# Nanobody variants against protein ApaG

Target, protein ApaG from Gammaproteobacteria: MNTAQLKLQQSIEVKVQPRYLPEHSNEELAEYTFAYTVRIANNSEQSVQLLARHWIITDGNNTIREVEGEGVVGQQPDIMPGESYSYSSGAILSTKTGTMEGSYKMRSFEGVDFNAIIEPFGLVHPNSLQ

Starting nanobody, numbered sequentially along the chain like the target: QVQLVETGGGLVQAGGSLRLSCATSGFSLSLYNAGWYRQAPGKERELVASITYDGITNYADSVKGRFTISRDNAKNTISLEMNSLKPDDTAVYYCNIINIFSEGKQNWGQGTQVTVSS

Structure prediction before any mutation:
């Protein structure tokens, strides 16, 4: 990873707010449903485009699955300097707790490909805090 | 089964306003991200505005401050209020929804024409 890629990577802030959806879960079948809203902020001086996503999902039994795909929610948004883009998606775990992390593949207006990092965050059923 | 119907398009003079509406009779929109897109002749379809299932909005730079996207989950509608219209806003406008658990499955309306005369 070169200096330009590192500078761009560090300029993209990814924040995620998860939420448990009790009315869309089935505890008898161990189906714990979460929504998460992602905000991607471009603090660089260039426009960037989100091209692809890569999610690593680890459940409470340490079972790992990965999700990859082009775009997010059918979009490959351009995010201007100083602006942000937000979207929501969901995940179903077979355990009451888990984590998600990953990256977005991005391309700057000048044609530099880089990754925006998604720091690990928890998916936690409310009763698991006991 | 999801069916989307756009309404509210038409001819309007520059500086005028329109309100587009997108409705479904298939089922609840409460777990859907939604958006309005437009396509002018000879151009690619572009995102105009989007709204997450929980109400967070995004806007294209060209429409910021002039357009407002909103949702009413009780009425299963997504709306686009368009103010200060310009001839460059002339396009077919499409509603799109995507279930938050099915990111690859897009559901499009048939589109409504918006024409802004100078």
């Amino acid at each position: 990873m070169n200096t330009a890629q590192l500078k761009l990577q560090q300029s993209i802030e990814v924040k995620v707010q998860p939420r448990y959806l009790p009315e869309h879960s089935n505890e008898e079948l161990a189906e714990y449903t979460f929504a998460y809203t992602v905000r991607i902020a471009n603090n660089s001086e260039q426009s960037v485009q989100l091209l692809a996503r890569h999610w690593i999902i680890t459940d409470g039994n340490n079972t790992i699955r990965e999700v990859e795909g082009e775009g997010v929610v059918g979009q490959q948004p351009d995010i201007m300097p100083g602006e942000s883009y937000s979207y929501s998606s969901g995940a179903i775990l077979s355990t009451k707790t888990g984590t998600m992390e990953g990256s977005y593949k991005m391309r700057s207006f000048e044609g530099v490909d880089f990754n925006a990092i998604i720091e690990p965050f928890g998916l936690v059923h409310p009763n698991s805090l006991q | 089964q999801v069916q989307l119907v756009e309404t509210g398009g038409g001819l309007v003079q520059a500086g005028g306003s329109l309100r587009l509406s997108c409705a479904t009779s298939g089922f609840s929109l409460s777990l859907y991200n939604a958006g309005w897109y437009r396509q002018a002749p000879g151009k690619e379809r572009e995102l105009v505005a989007s709204i997450t299932y929980d109400g967070i909005t995004n806007y294209a730079d060209s429409v910021k401050g002039r357009f407002t996207i909103s949702r009413d989950n009780a009425k299963n509608t997504i709306s686009l209020e368009m103010n200060s219209l310009k001839p460059d806003d002339t396009a077919v406008y499409y509603c799109n929804i995507i279930n938050i658990f099915s990111e690859g499955k897009q559901n499009w309306g048939q589109g409504t024409q918006v024409t802004v005369s100078s």

Every structure and every effect on binding described here is computed rather than measured.

## CDR2 and CDR3 along the target's strands

Computationally, the binder carrying D54→S binds far less favorably than the parent sequence, which for now is the starting nanobody. D54, in CDR2, forms a hydrogen bond with the target's T37, whereas serine only grazes T37 and S88. Serine is also polar, but it is shorter and uncharged, so the bond probably depends on the reach of the carboxylate. D54 stays.

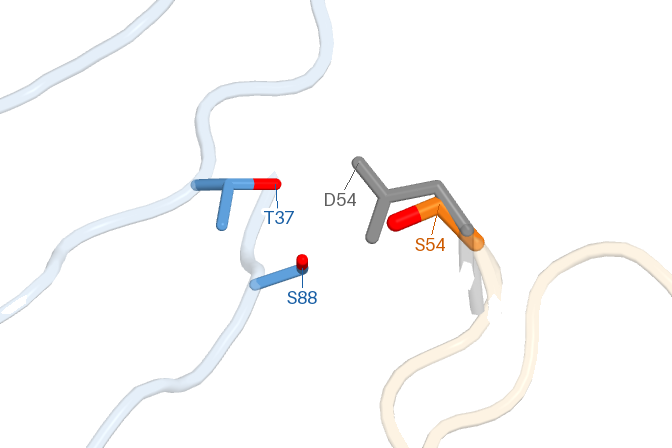
D54→S beside the target's T37 and S88, with the old side chain in gray, the new one in orange and target residues in blue. Throughout, dashed lines are the polar contacts of just the one model drawn; the description keeps to bonds found in a majority of the models.

By the model's reckoning, the Y53→V/I100→K variant is a much weaker binder than the parent sequence. No reliable pose emerges, so only the old contacts can be read. The binder's Y53, in CDR2, rests on the target's A35 and S88. I100, in CDR3, lies against the target's S88 and S89 while its backbone hydrogen-bonds to S89 and to the backbone of G90. Valine offers less surface than a ring, and lysine brings a charge to a packing position. Either could be responsible, and neither is kept.

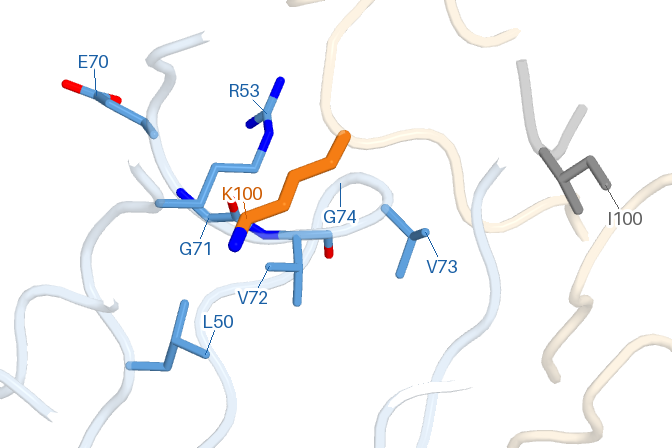
I100→K laid onto the earlier design's pose, with the target's R53 and E70 through G74 among the residues drawn.

Consider T52→I. Relative to the parent sequence, the predicted affinity drops sharply. T52, in CDR2, sits against the target's S86 and Y87. Isoleucine keeps those contacts and extends to S88, and the binder's Y53 gains a hydrogen bond to the target's R19. These contacts do not explain the loss, though the larger side chain may crowd the site or the threonine hydroxyl may help shape the loop. T52 stays.

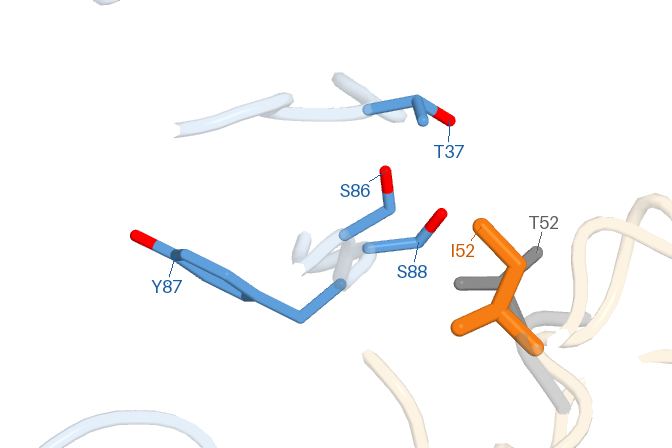
T52→I with the target's T37, S86, Y87 and S88.

The predicted effect of N58→S is to weaken binding greatly. N58, in CDR2, leans on the target's Y85 and hydrogen-bonds to the backbone of S86. With serine there, the model cannot place the binder with confidence. An asparagine amide is well suited to pairing with exposed strand backbone, and serine is probably too short to stand in for it. The swap is dropped.

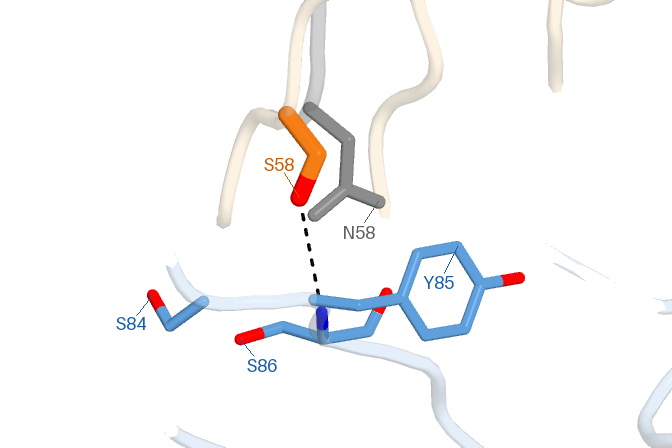
N58→S with the target's S84, Y85 and S86.

In the calculation, the binder carrying I98→P/I100→K fares far worse than the parent sequence. Again there is no dependable pose. In the parent, I98 of CDR3 makes a hydrophobic contact with the target's V73, and I100 holds the loop against S88 through G90. Proline restricts the backbone and removes an amide hydrogen, which could distort CDR3. I100→K is common to both poorly placed double variants, making it a suspect, but it is never tested alone. Both isoleucines stay.

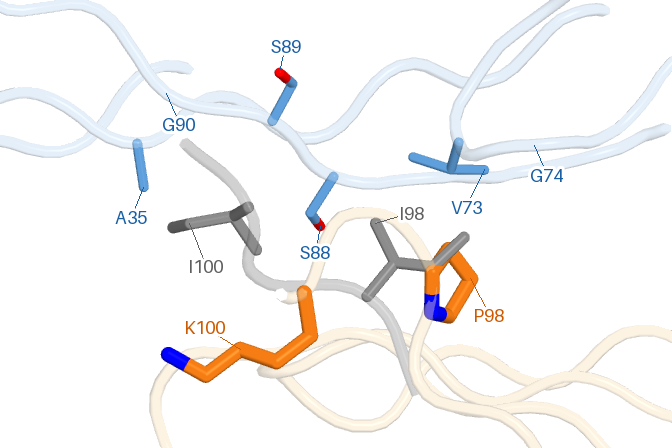
I98→P/I100→K laid onto the earlier design's pose, with the target's A35, V73, G74 and S88 through G90.

The model judges the S102→N variant a weaker binder than the parent sequence. Neither residue at this CDR3 position touches the target consistently, so the contacts offer no explanation. An effect on the shape of the loop is possible. S102 stays.

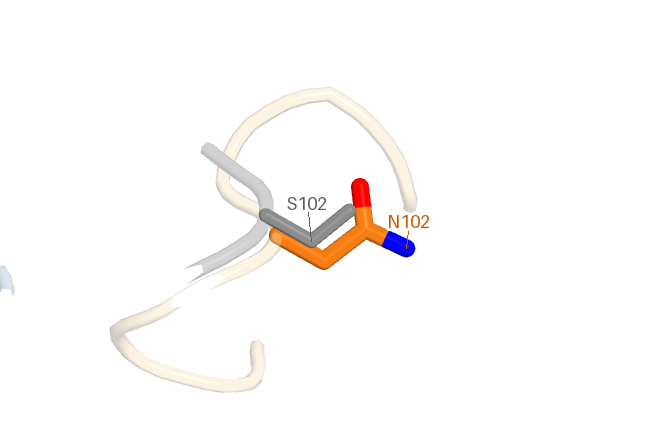
S102→N, with no target residue close enough to be drawn.

## CDR2 near the target's Q17, A35 and T37

Take I56→Y. The computed affinity rises above that of the parent sequence. I56, in CDR2, touches only the target's S86, while tyrosine lies against T37 and forms a hydrogen bond with Q17. A long aromatic side chain with a polar tip seems to suit this stretch of strands, where it can both cover surface and reach a polar partner. This variant becomes the parent sequence.

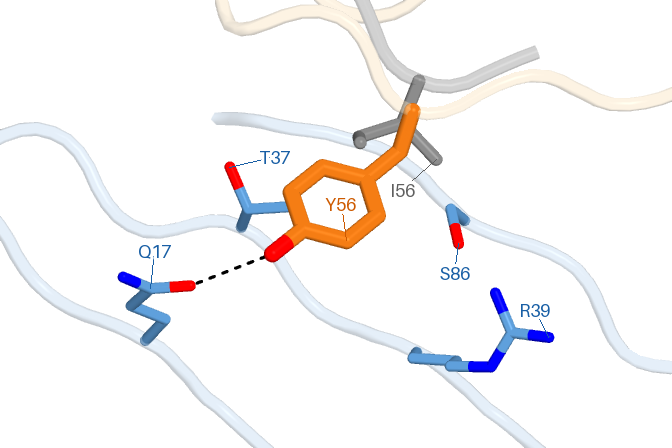
I56→Y with the target's Q17, T37, R39 and S86.

What Y56→K/E103→Y does to modelled binding is weaken it severely. K56 falls back on the target's S86, giving up the Q17 bond and the packing on T37. In CDR3, E103 has a salt bridge with the target's R53 in the parent, whereas Y103 merely brushes R53, V67 and G90. The binder's F101 also loses touch with the target's L21. Each swap removes a polar interaction, so the cost cannot be assigned to one of them. Neither is kept.

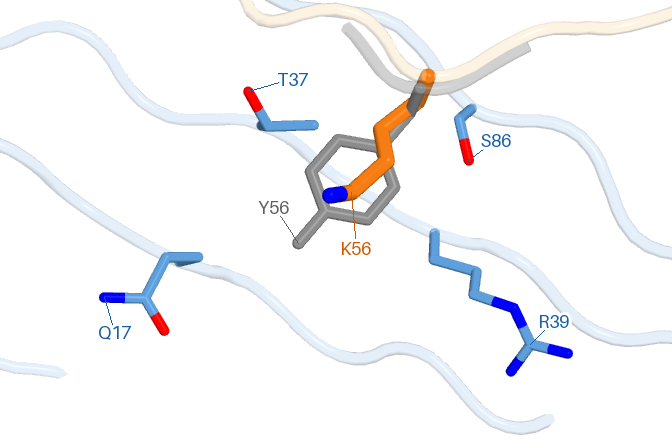
Y56→K with the target's Q17, T37, R39 and S86.

Computationally, the binder carrying Y53→F binds less favorably than the parent sequence. Phenylalanine covers the target's A35 and S88 just as tyrosine does. Elsewhere, the binder's L31 slips off the target's L21 and I100 slips off A35, although a like-charge approach between the binder's D61 and the target's E83 also disappears. The missing hydroxyl has no steady hydrogen-bond partner on the target in the parent, so its contribution may be indirect, perhaps in seating the neighboring loops. Y53 stays.

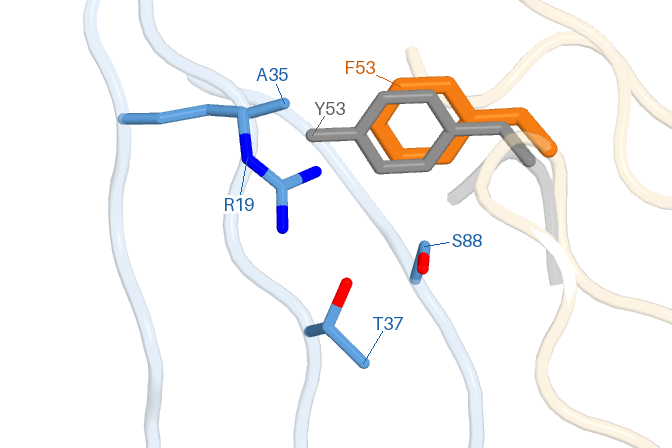
Y53→F with the target's R19, A35, T37 and S88.

## CDR1 and the nearby CDR2 position 53

By the model's reckoning, the S30→R variant is a stronger binder than the parent sequence. S30, in CDR1, makes no lasting contact, and arginine only skims the target's L21. The binder's N33 gains packing on the target's S88, while E103 loses its salt bridge with the target's R53. These mixed changes do not clearly account for the gain. The target loop that holds L21 also carries the acidic E23, so a long, positive side chain may be welcome nearby. R30 joins Y56 in the parent sequence.

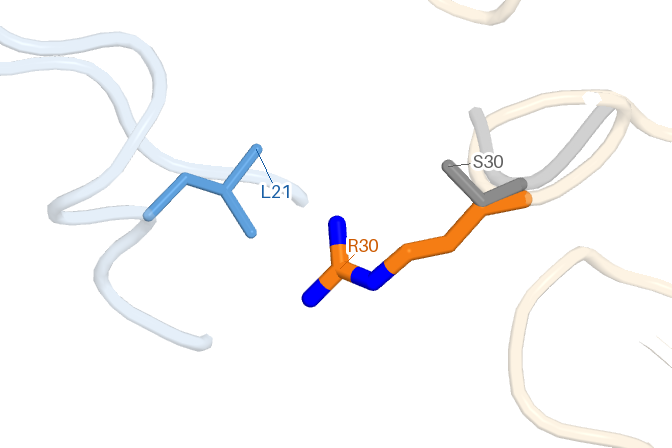
S30→R with the target's L21.

Consider Y53→F again, now alongside R30. Relative to the parent sequence, the predicted affinity is much lower. The ring keeps the target's A35 and S88 and also reaches R19. The binder gains hydrogen bonds from R30 to the target's H24 and from D54 to S88, and E103 regains its salt bridge. Against that, packing is lost between the binder's T52, D54 and I100 and the target's S86, T37 and A35, respectively. Close fit on the central strands may matter more than the added polar contacts. The swap is set aside.

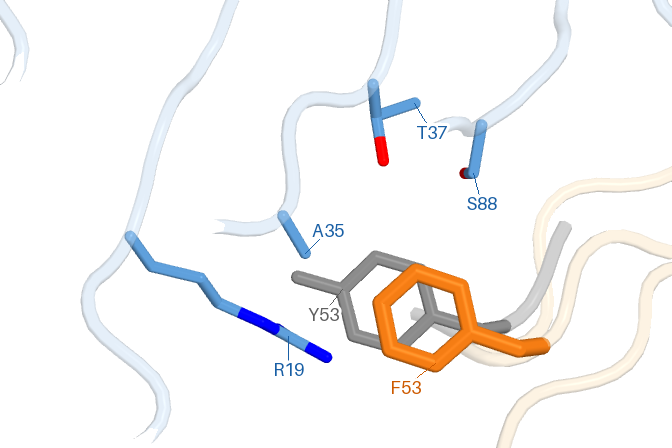
Y53→F in the R30 background, with the target's R19, A35, T37 and S88.

The expected effect of Y53→Q is to weaken binding. Glutamine still touches the target's S88 and adds a backbone hydrogen bond to it, but it leaves A35. The binder's L31 and F101 both come away from the target's L21. Phenylalanine supplies a ring without a polar tip and glutamine a polar tip without a ring, so the position appears to prefer tyrosine's combination of the two. Y53 is retained.

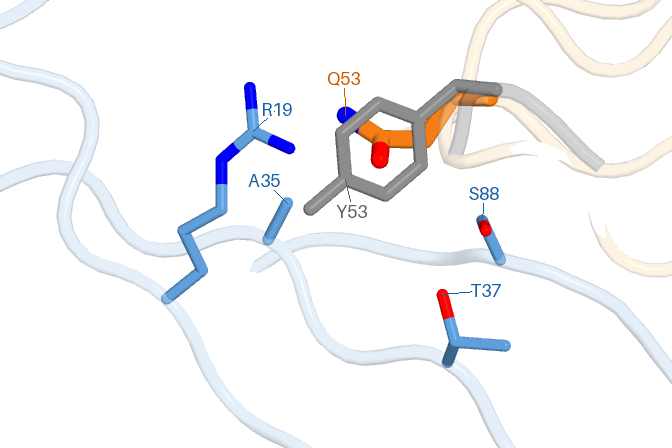
Y53→Q with the target's R19, A35, T37 and S88.

In the calculation, the binder carrying Y53→F/Q106→D binds far less favorably than the parent sequence. The model finds no convincing pose. In the parent, Y53 covers the target's A35 and S88, and Q106 of CDR3 lies lightly against V73, G74 and Q75. Because Y53→F alone is already very costly in this background, the result says little about aspartate at 106. Both swaps are dropped.

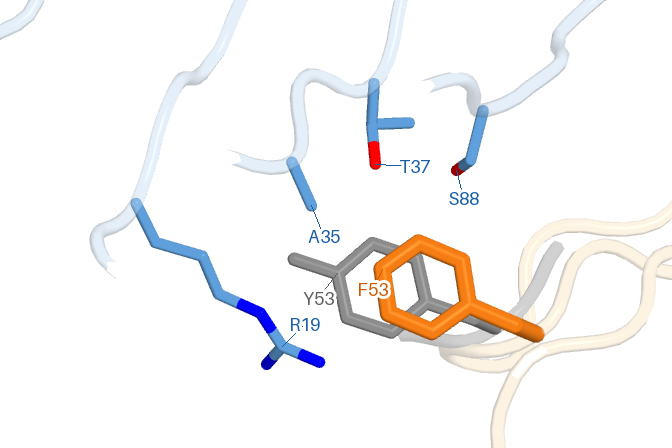
The Y53→F swap of the Y53→F/Q106→D variant, with the target's R19, A35, T37 and S88.

## CDR3 near the target's R53 and V73

The model judges the L29→I/G104→D variant a stronger binder than the parent sequence. Position 29, in CDR1, has no steady contact with either residue. In CDR3, G104 only grazes the target's V73 and G74, whereas D104 forms a salt bridge with the target's R53. The binder's E103 recovers its own bridge to that arginine, packs on V73 and hydrogen-bonds to the V73 backbone. The like-charge approach of the binder's D61 to the target's E83 is also gone. Acidic side chains gathered around the arginine are a plausible cause, though an indirect contribution from I29 cannot be excluded. Both swaps enter the parent sequence.

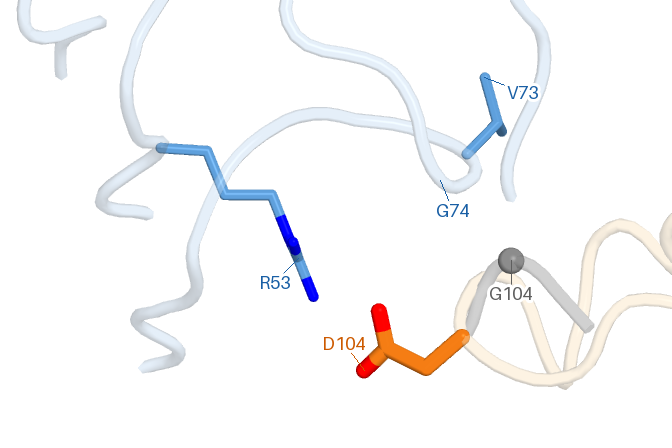
G104→D with the target's R53, V73 and G74.

Take D104→R. The computed affinity falls far below that of the parent sequence. The salt bridge to the target's R53 disappears, and the new arginine finds no stable partner. Packing also loosens elsewhere, as the binder's I98 leaves the target's V73, N33 no longer packs on S88, and T52 leaves T37. Repulsion between the two arginines is a likely cause. This single swap supports the importance of charge at 104, although it does not measure aspartate against the original glycine. D104 stays.

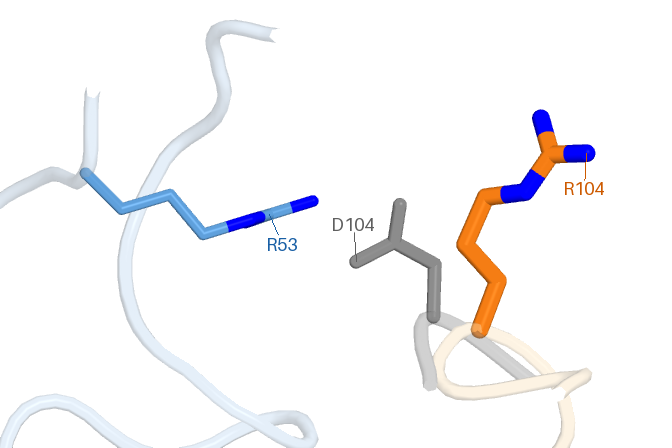
D104→R with the target's R53.

## The assembled interface

The best design carries L29→I/S30→R/I56→Y/G104→D. Its predicted binding is far better than that of the starting nanobody, and its interface is modelled with confidence. In this complex, the binder's R30 forms a salt bridge with the target's E23.

Its sequence: QVQLVETGGGLVQAGGSLRLSCATSGFSIRLYNAGWYRQAPGKERELVASITYDGYTNYADSVKGRFTISRDNAKNTISLEMNSLKPDDTAVYYCNIINIFSEDKQNWGQGTQVTVSS

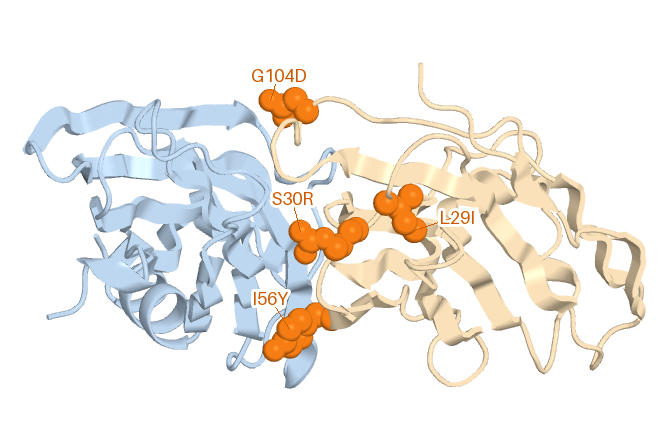
The whole final complex, with the target in pale blue, the binder in pale orange and the side chains that differ from the start as orange spheres.

## What ApaG wants from a binder

The predictions favor a close fit along the target's strand from Y85 to A91 and the adjacent A35 and T37. In CDR2, that means a compact threonine at 52, tyrosine at 53, aspartate at 54 to bond with T37, tyrosine at 56 to reach Q17, and asparagine at 58 to meet the S86 backbone. In CDR3, hydrophobic I98 rests on the target's V73, I100 pairs its backbone with G90, and F101 covers L21, T33 and A91. The binder's L31, N33, Y37 and K64 also make contact, with the target's H24, S88, Q75 and E83 respectively, but like F101 they are never varied.

At the edges, the predictions favor complementary charge: acidic residues at binder positions 103 and 104 facing the target's R53, and arginine at 30 near the target's E23.

They disfavor shortening 54 or 58 to serine, isoleucine at 52, phenylalanine or glutamine at 53, asparagine at 102 and arginine at 104. Valine at 53, lysine at 56 or 100, proline at 98, tyrosine at 103 and aspartate at 106 appear only in double variants with much weaker predicted binding, so they call for caution without being individually ruled out.